Engineer: The target is the C2 Aida-type domain of human Axin interactor, dorsalization-associated protein: LPRLPSEPGMTLLTIRIEKIGLKDAGQCIDPYITVSVKDLNGIDLTPVQDTPVASRKEDTYVHFNVDIELQKHVEKLTKGAAIFFEFKHYKPKKRFTSTKCFAFMEMDEIKPGPIVIELYKKPTDFKRKKLQLLTKKPLYLHLHQTLH

The starting design is an 86-residue minibinder: PPPLTPEEQEEADRLGDETGLDAIFDVIDRGFMAAHRQARTAARQQFGILSPEVERQFDVIQENFQRTLLAIDEELKRRLLAAARQ

The two are predicted to dock like this:
């Protein structure tokens, strides 16, 4: 979605989704990321956005290099809001596209520059109550934040 | 009908590969997922925040398609197994 108009005293966030580290990344078929902004109760604060299907994969990385424009000024996000990233791919044995893992970024993590974010096991927990790390290996979601 | 046993599934997998049926179903499955994703994206772009009910309807459509196609695939594989015993 396009960037919102600038407002004085308000901040816009652009998140570049660079890549995601997965031990079986090269085996993921038609991979993409669903980006949502949820309040503390799991209610959408902005329109949900999907990346295009990634076309570049390695053994342990799926590369996206796409920009996501946050559809609300940072200051207007409610307390306890978070940005969620759900990695989805086609699962040939299930014949089904569904979430493999997820990550999230809370409001205090909004800072300019690169960030890596932990990956959690499905199902996605928008209330962040029962989080289980996907792996103990150093495999993360790699983002780059730009504030405007 | 009941799901195939592991032994039947192994033989069905071999026959599905040998006959080209698996490749055909893969094209159909992935084509549906792409079209479904495109329609869902278009709805979000046009209407913004979709209600939880509308989002659930997109999920139900996907689940119904996959359940139906899986049932067809299993029936075709049962027929292949029966033919192989001739």
């Amino acid at each position: 979605l396009p960037r919102l108009p600038s407002e004085p005293g308000m901040t816009l966030l652009t998140i570049r989704i660079e890549k995601i580290g997965l031990k079986d990344a090269g085996q993921c078929i038609d991979p993409y990321i669903t980006v949502s902004v949820k309040d503390l109760n799991g209610i959408d604060l902005t329109p949900v956005q999907d990346t295009p299907v990634a076309s570049r994969k390695e053994d342990t990385y799926v590369h996206f290099n796409v920009d996501i424009e946050l559809q609300k000024h940072v200051e207007k996000l409610t307390k306890g809001a978070a940005i969620f990233f759900e990695f989805k791919h086609y699962k040939p044995k299930k014949r089904f596209t569904s979430t493999k893992c997820f990550a999230f970024m809370e409001m205090d993590e909004i800072k300019p520059g690169p960030i890596v974010i932990e990956l959690y096991k499905k199902p996605t927990d928008f209330k962040r109550k029962k989080l289980q790390l996907l792996t103990k290996k150093p495999l993360y979601l790699h983002l780059h934040q730009t504030l405007h | 009908p009941p799901p195939l046993t592991p032994e039947e599934q192994e033989e069905a997998d071999r026959l599905g590969d040998e006959t080209g049926l698996d490749a055909i179903f893969d094209v159909i499955d992935r084509g549906f997922m792409a079209a479904h994703r495109q329609a869902r994206t278009a709805a979000r772009q046009q209407f913004g925040i979709l209600s939880p009910e509308v989002e659930r309807q997109f999920d139900v459509i996907q689940e119904n398609f996959q359940r139906t196609l899986l049932a067809i695939d299993e029936e075709l594989k049962r027929r292949l197994l029966a033919a192989a015993r001739q």

Where do they meet?

Analyst: Every structure and binding outcome here is predicted, and nothing is measured. Binder helices 2 and 3 lie against target strands bearing Tyr90, Arg95, Phe96 and Thr97. Arginines on helix 2 pair with the target's Asp30 and Asp50, while the loop between the helices rests on target residues Asp44 to Pro47.

Engineer: Is the first trial, p.Gln62Ala with p.Asp73Glu in the binder, favourable or unfavourable for binding?

Analyst: Unfavourable, by prediction. On helix 3, Ala62 still touches target Phe96 but loses glutamine's hydrogen bond to the Thr97 backbone. Glu73 keeps the salt bridge to target Arg95, which trades binder Asp29 for Asp22 as a charge partner. This trial alone cannot separate the swaps.

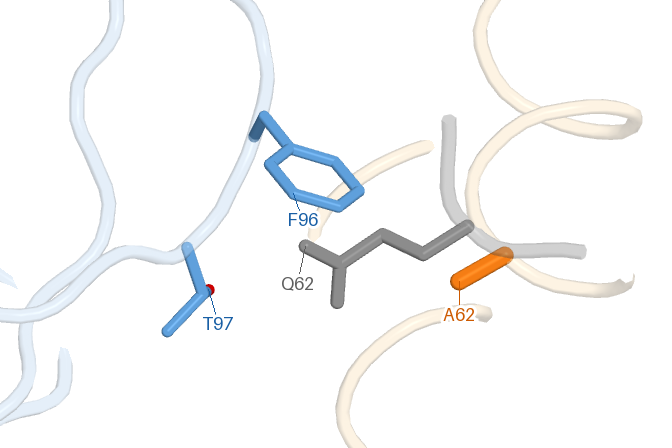
The p.Gln62Ala swap beside target Phe96 and Thr97, with the old side chain gray, the new one orange and target residues blue. Dashes in these pictures mark polar contacts in a single prediction; the text goes by what most predictions agree on, which may be fewer bonds.

Engineer: Is p.Met33Asn with p.Ile49His expected to enhance or reduce affinity?

Analyst: It is expected to reduce it greatly. Met33 on helix 2 originally rests on target Thr97, and Ile49 on the target's Asp44 to Pro47 loop. Replacing both with polar residues may cost hydrophobic packing, but the variant cannot be placed reliably, so its contacts are unknown.

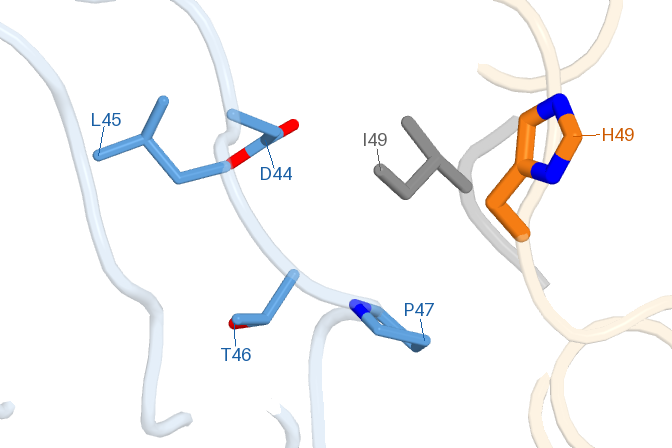
The p.Ile49His swap with target Asp44, Leu45, Thr46 and Pro47.

Engineer: What does p.Gln62Leu do to the starting design?

Analyst: It leaves predicted binding about unchanged. Leucine lies against target Phe96 without the hydrogen bond to Thr97. Binder Asp26 gains a hydrogen bond to target Tyr90, which may compensate.

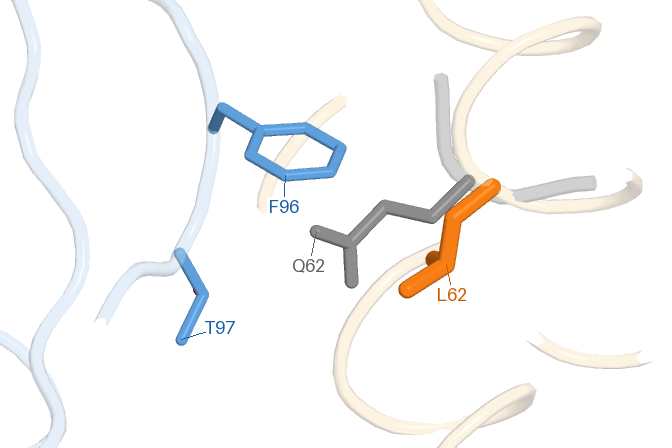
The p.Gln62Leu swap near target Phe96 and Thr97.

Engineer: Would p.Gln62Ala alone hurt the binder's grip?

Analyst: No, it is predicted to improve it, and this becomes the best design so far. Alanine keeps the contact with target Phe96 and gives up the bond to Thr97, so the contacts do not explain the gain. The result does suggest that Glu73 is the liability in the first trial.

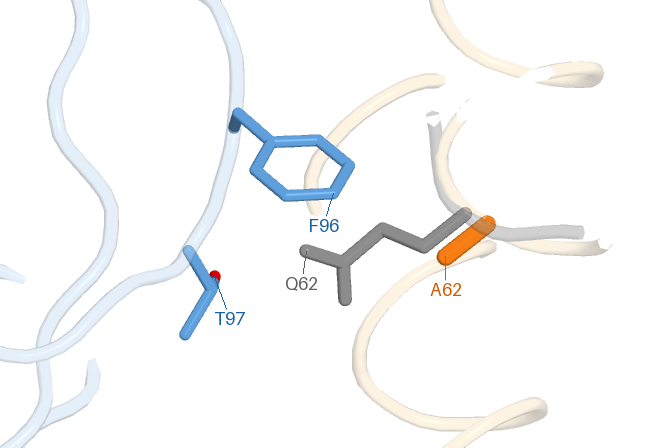
The p.Gln62Ala swap near target Phe96 and Thr97.

Engineer: With Ala62 carried forward, is p.Arg30Leu favourable or unfavourable?

Analyst: Strongly unfavourable in the prediction. Arg30 on helix 2 lies against target Ile29 and Tyr90 and forms a salt bridge with target Asp30. Leucine touches all three but has no charge. Binder Met33 and Ala62 also lose contact with target Thr97 and Phe96, respectively, so the cost may extend beyond the bridge.

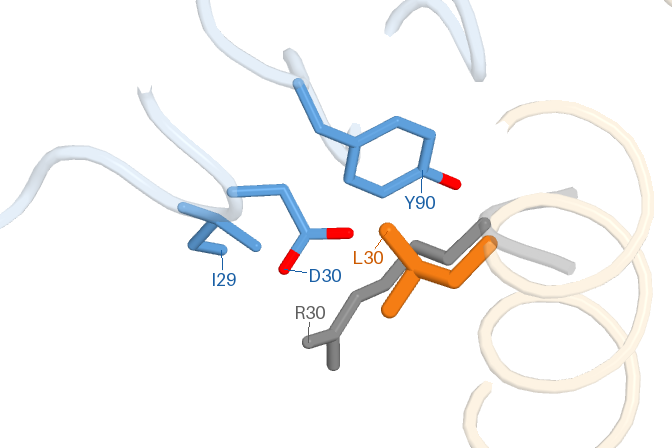
The p.Arg30Leu swap among target Ile29, Asp30 and Tyr90.

Engineer: Should p.Leu70Thr enhance affinity or reduce it?

Analyst: It is expected to do neither. This helix 3 position exchanges packing against target Arg95 for a hydrogen bond to it, plausibly an even trade. Leu70 stays.

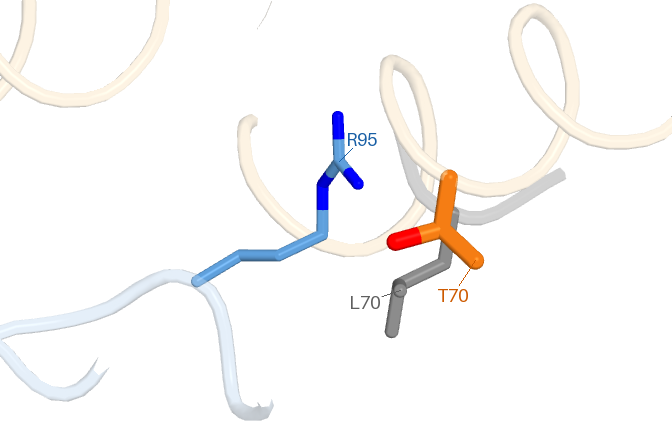
The p.Leu70Thr swap beside target Arg95.

Engineer: Explain what p.Asp29Gly with p.Ala62Ser does to binding.

Analyst: The pair enhances predicted binding, giving the new best design so far. Asp29 on helix 2 has a hydrogen bond to target Tyr90 and a salt bridge to Arg95, whereas glycine only grazes Tyr90. Ser62 touches target Phe96 as alanine does. Binder Asp22 and Asp26 now pair with Arg95, and Met33 reaches Tyr90. Removing a side chain may let these neighbours settle closer, though neither swap can take the credit alone.

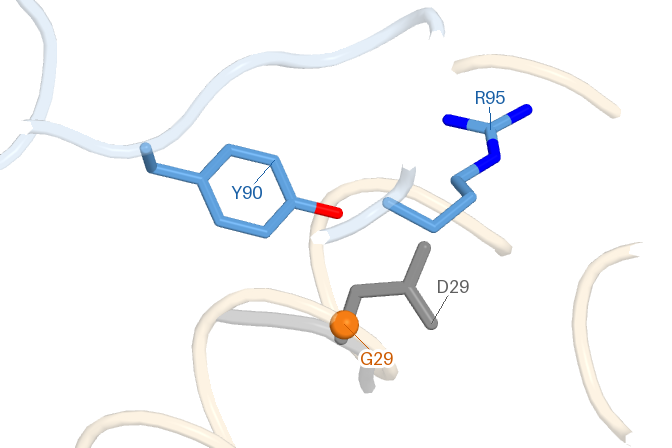
The p.Asp29Gly swap with target Tyr90 and Arg95.

Engineer: Keeping Gly29 and Ser62, would p.Arg67Gln with p.Leu76Phe weaken the grip?

Analyst: No, modelled binding holds steady. Neither helix 3 position touches the target consistently, before or after. A salt bridge appears between binder Asp13 and target Lys93 without evident benefit, and the pair is dropped.

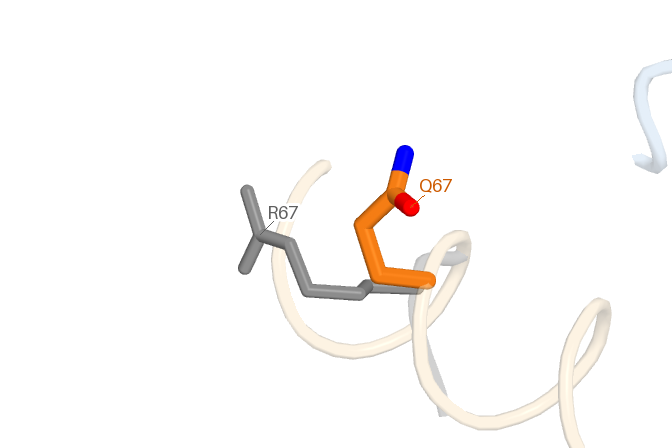
The p.Arg67Gln swap, with no target residue near enough to draw.

Engineer: Is p.Ser62Leu favourable or unfavourable?

Analyst: Neither; it looks neutral in the prediction, so serine stays. Both residues touch target Phe96. Since leucine matches serine here, a rule that smaller is always better at this position does not hold.

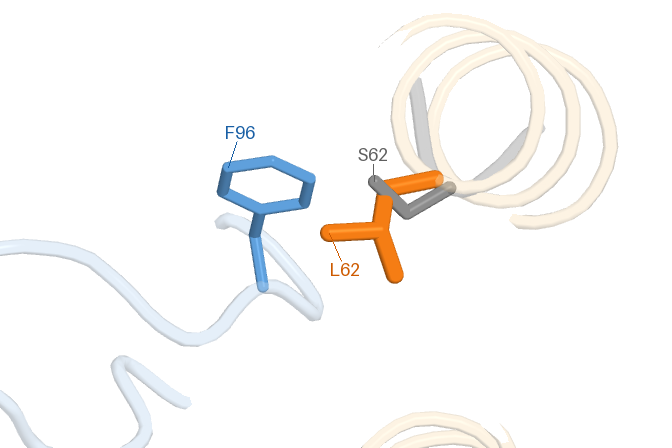
The p.Ser62Leu swap beside target Phe96.

Engineer: Is p.Arg30Ile expected to raise or lower affinity?

Analyst: No real change is expected, and Arg30 stays. Isoleucine keeps contact with target Tyr90 while losing Ile29 and the salt bridge to Asp30. That bridge therefore seems dispensable here. The contrast with leucine could reflect side-chain shape or the intervening swaps at binder positions 29 and 62.

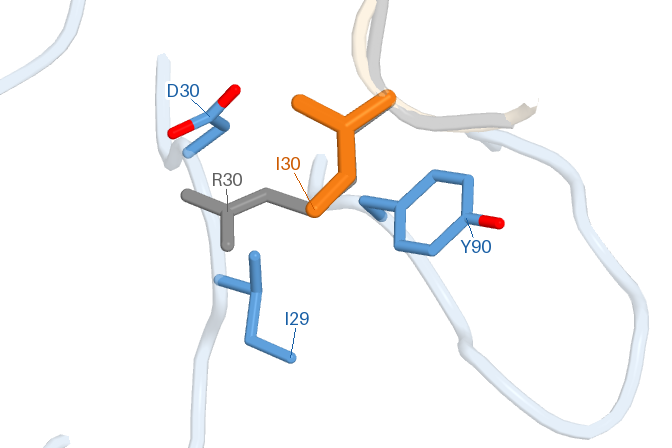
The p.Arg30Ile swap among target Ile29, Asp30 and Tyr90.

Engineer: What does p.Met33Gln do?

Analyst: It leaves computed binding much the same and is not kept. Methionine now spans target Tyr90, Phe96 and Thr97. Glutamine, similar in length, retains Tyr90 and Thr97, while binder Glu63 picks up Phe96, perhaps making up the difference.

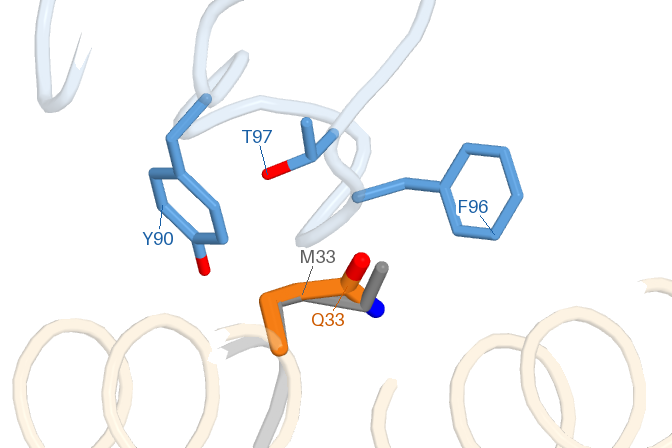
The p.Met33Gln swap with target Tyr90, Phe96 and Thr97.

Engineer: Would p.Ile24Ala loosen the binder's hold?

Analyst: No, binding is predicted to stay level. Neither side chain at this helix 2 position makes lasting contact with the target, which probably explains the indifference. Ile24 remains.

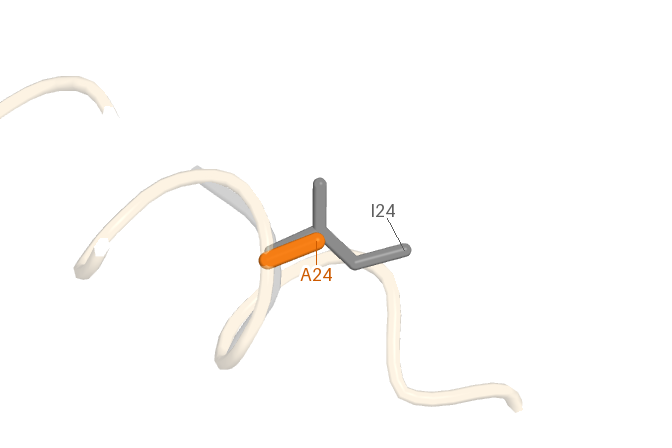
The p.Ile24Ala swap, with no target residue close enough to show.

Engineer: Is p.Arg37Tyr favourable or unfavourable for binding?

Analyst: It is predicted to be very unfavourable. Tyrosine preserves this helix 2 position's packing against target Tyr32 and Asp50 and its hydrogen bond to the Thr51 backbone, but loses the salt bridge to Asp50. The missing charge is a likely cause, although the rigid ring may also fit poorly. A new hydrogen bond from binder Thr41 to Asp50 does not rescue it.

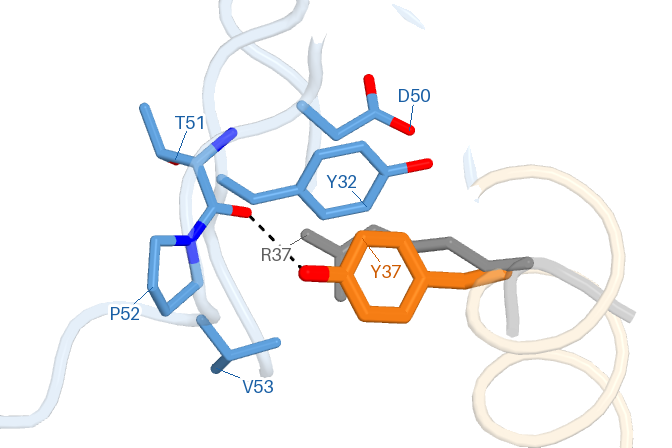
The p.Arg37Tyr swap with target Tyr32, Asp50, Thr51, Pro52 and Val53.

Engineer: Is p.Asp73Glu, applied alone to the best design so far, affinity-enhancing or affinity-reducing?

Analyst: It is expected to be enhancing, and it is carried forward. Both acids pair with target Arg95, but glutamate reaches one carbon farther. Binder Asp22 gains a backbone hydrogen bond with Arg95 and Asp26 a hydrogen bond to target Tyr90, while binder Phe25 leaves Arg95. The same swap appears harmful in the first trial, so the longer acid may help only once Asp29 no longer competes for Arg95, though position 62 also differs.

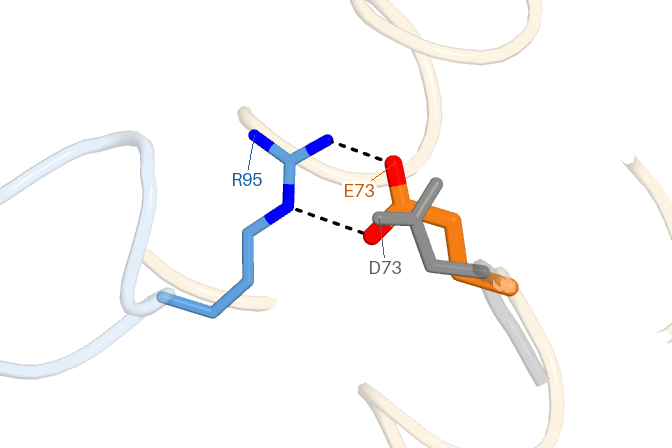
The p.Asp73Glu swap beside target Arg95.

Engineer: Would p.Met33Phe hurt that design's grip?

Analyst: No, predicted binding holds steady, and methionine stays. The ring covers the same target residues, Tyr90, Phe96 and Thr97. Some packing appears elsewhere, but binder Asp26 and Arg30 lose hydrogen bonds with Tyr90, so the changes may cancel.

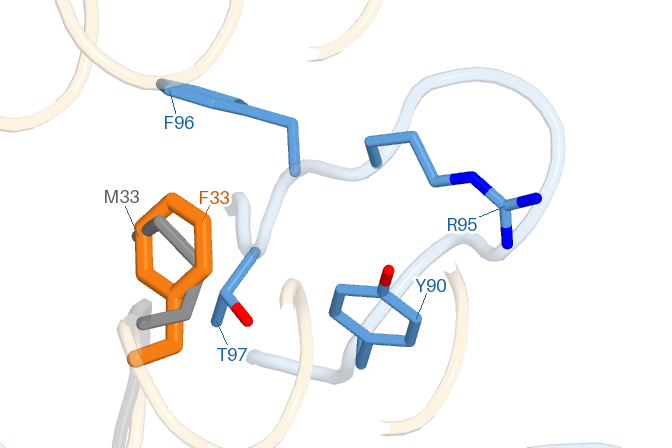
The p.Met33Phe swap with target Tyr90, Arg95, Phe96 and Thr97.

Engineer: Which design comes out best overall?

Analyst: The one carrying p.Asp29Gly, p.Gln62Ser and p.Asp73Glu relative to the start. It has a confidently modelled interface and is predicted to bind far better than the starting design: PPPLTPEEQEEADRLGDETGLDAIFDVIGRGFMAAHRQARTAARQQFGILSPEVERQFDVISENFQRTLLAIEEELKRRLLAAARQ

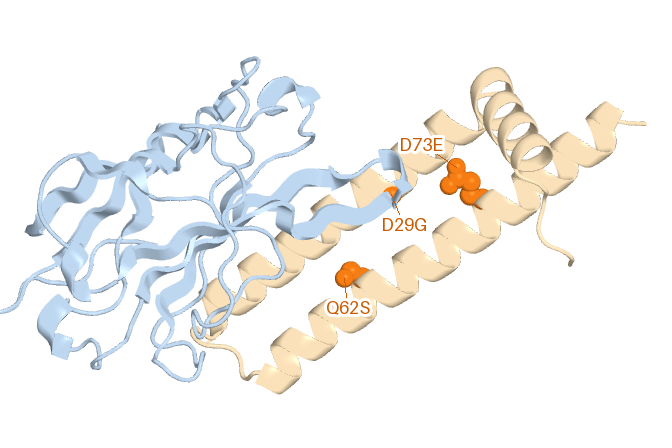
The whole final complex, with the target pale blue, the binder pale orange and side chains that differ from the start as orange spheres.

Engineer: So what does this target want from a binder?

Analyst: The predictions favour surrounding target Arg95 with well-placed acids, here binder Asp22, Asp26 and Glu73, with Leu69 and Leu70 packed against it. Placement seems to matter, since the best design has glycine instead of an acid at 29. Target Phe96 accepts alanine, serine or leucine at binder position 62, with no need for a hydrogen bond from there to Thr97.

They also favour binder Arg37 facing target Asp50, alongside Arg44, and a long or aromatic side chain at binder position 33 across target Tyr90 and Thr97. They argue against tyrosine at 37, against combining Asn33 with His49, and against leucine at 30, although isoleucine is tolerated there in a later design. Swaps away from the interface bring no predicted gain.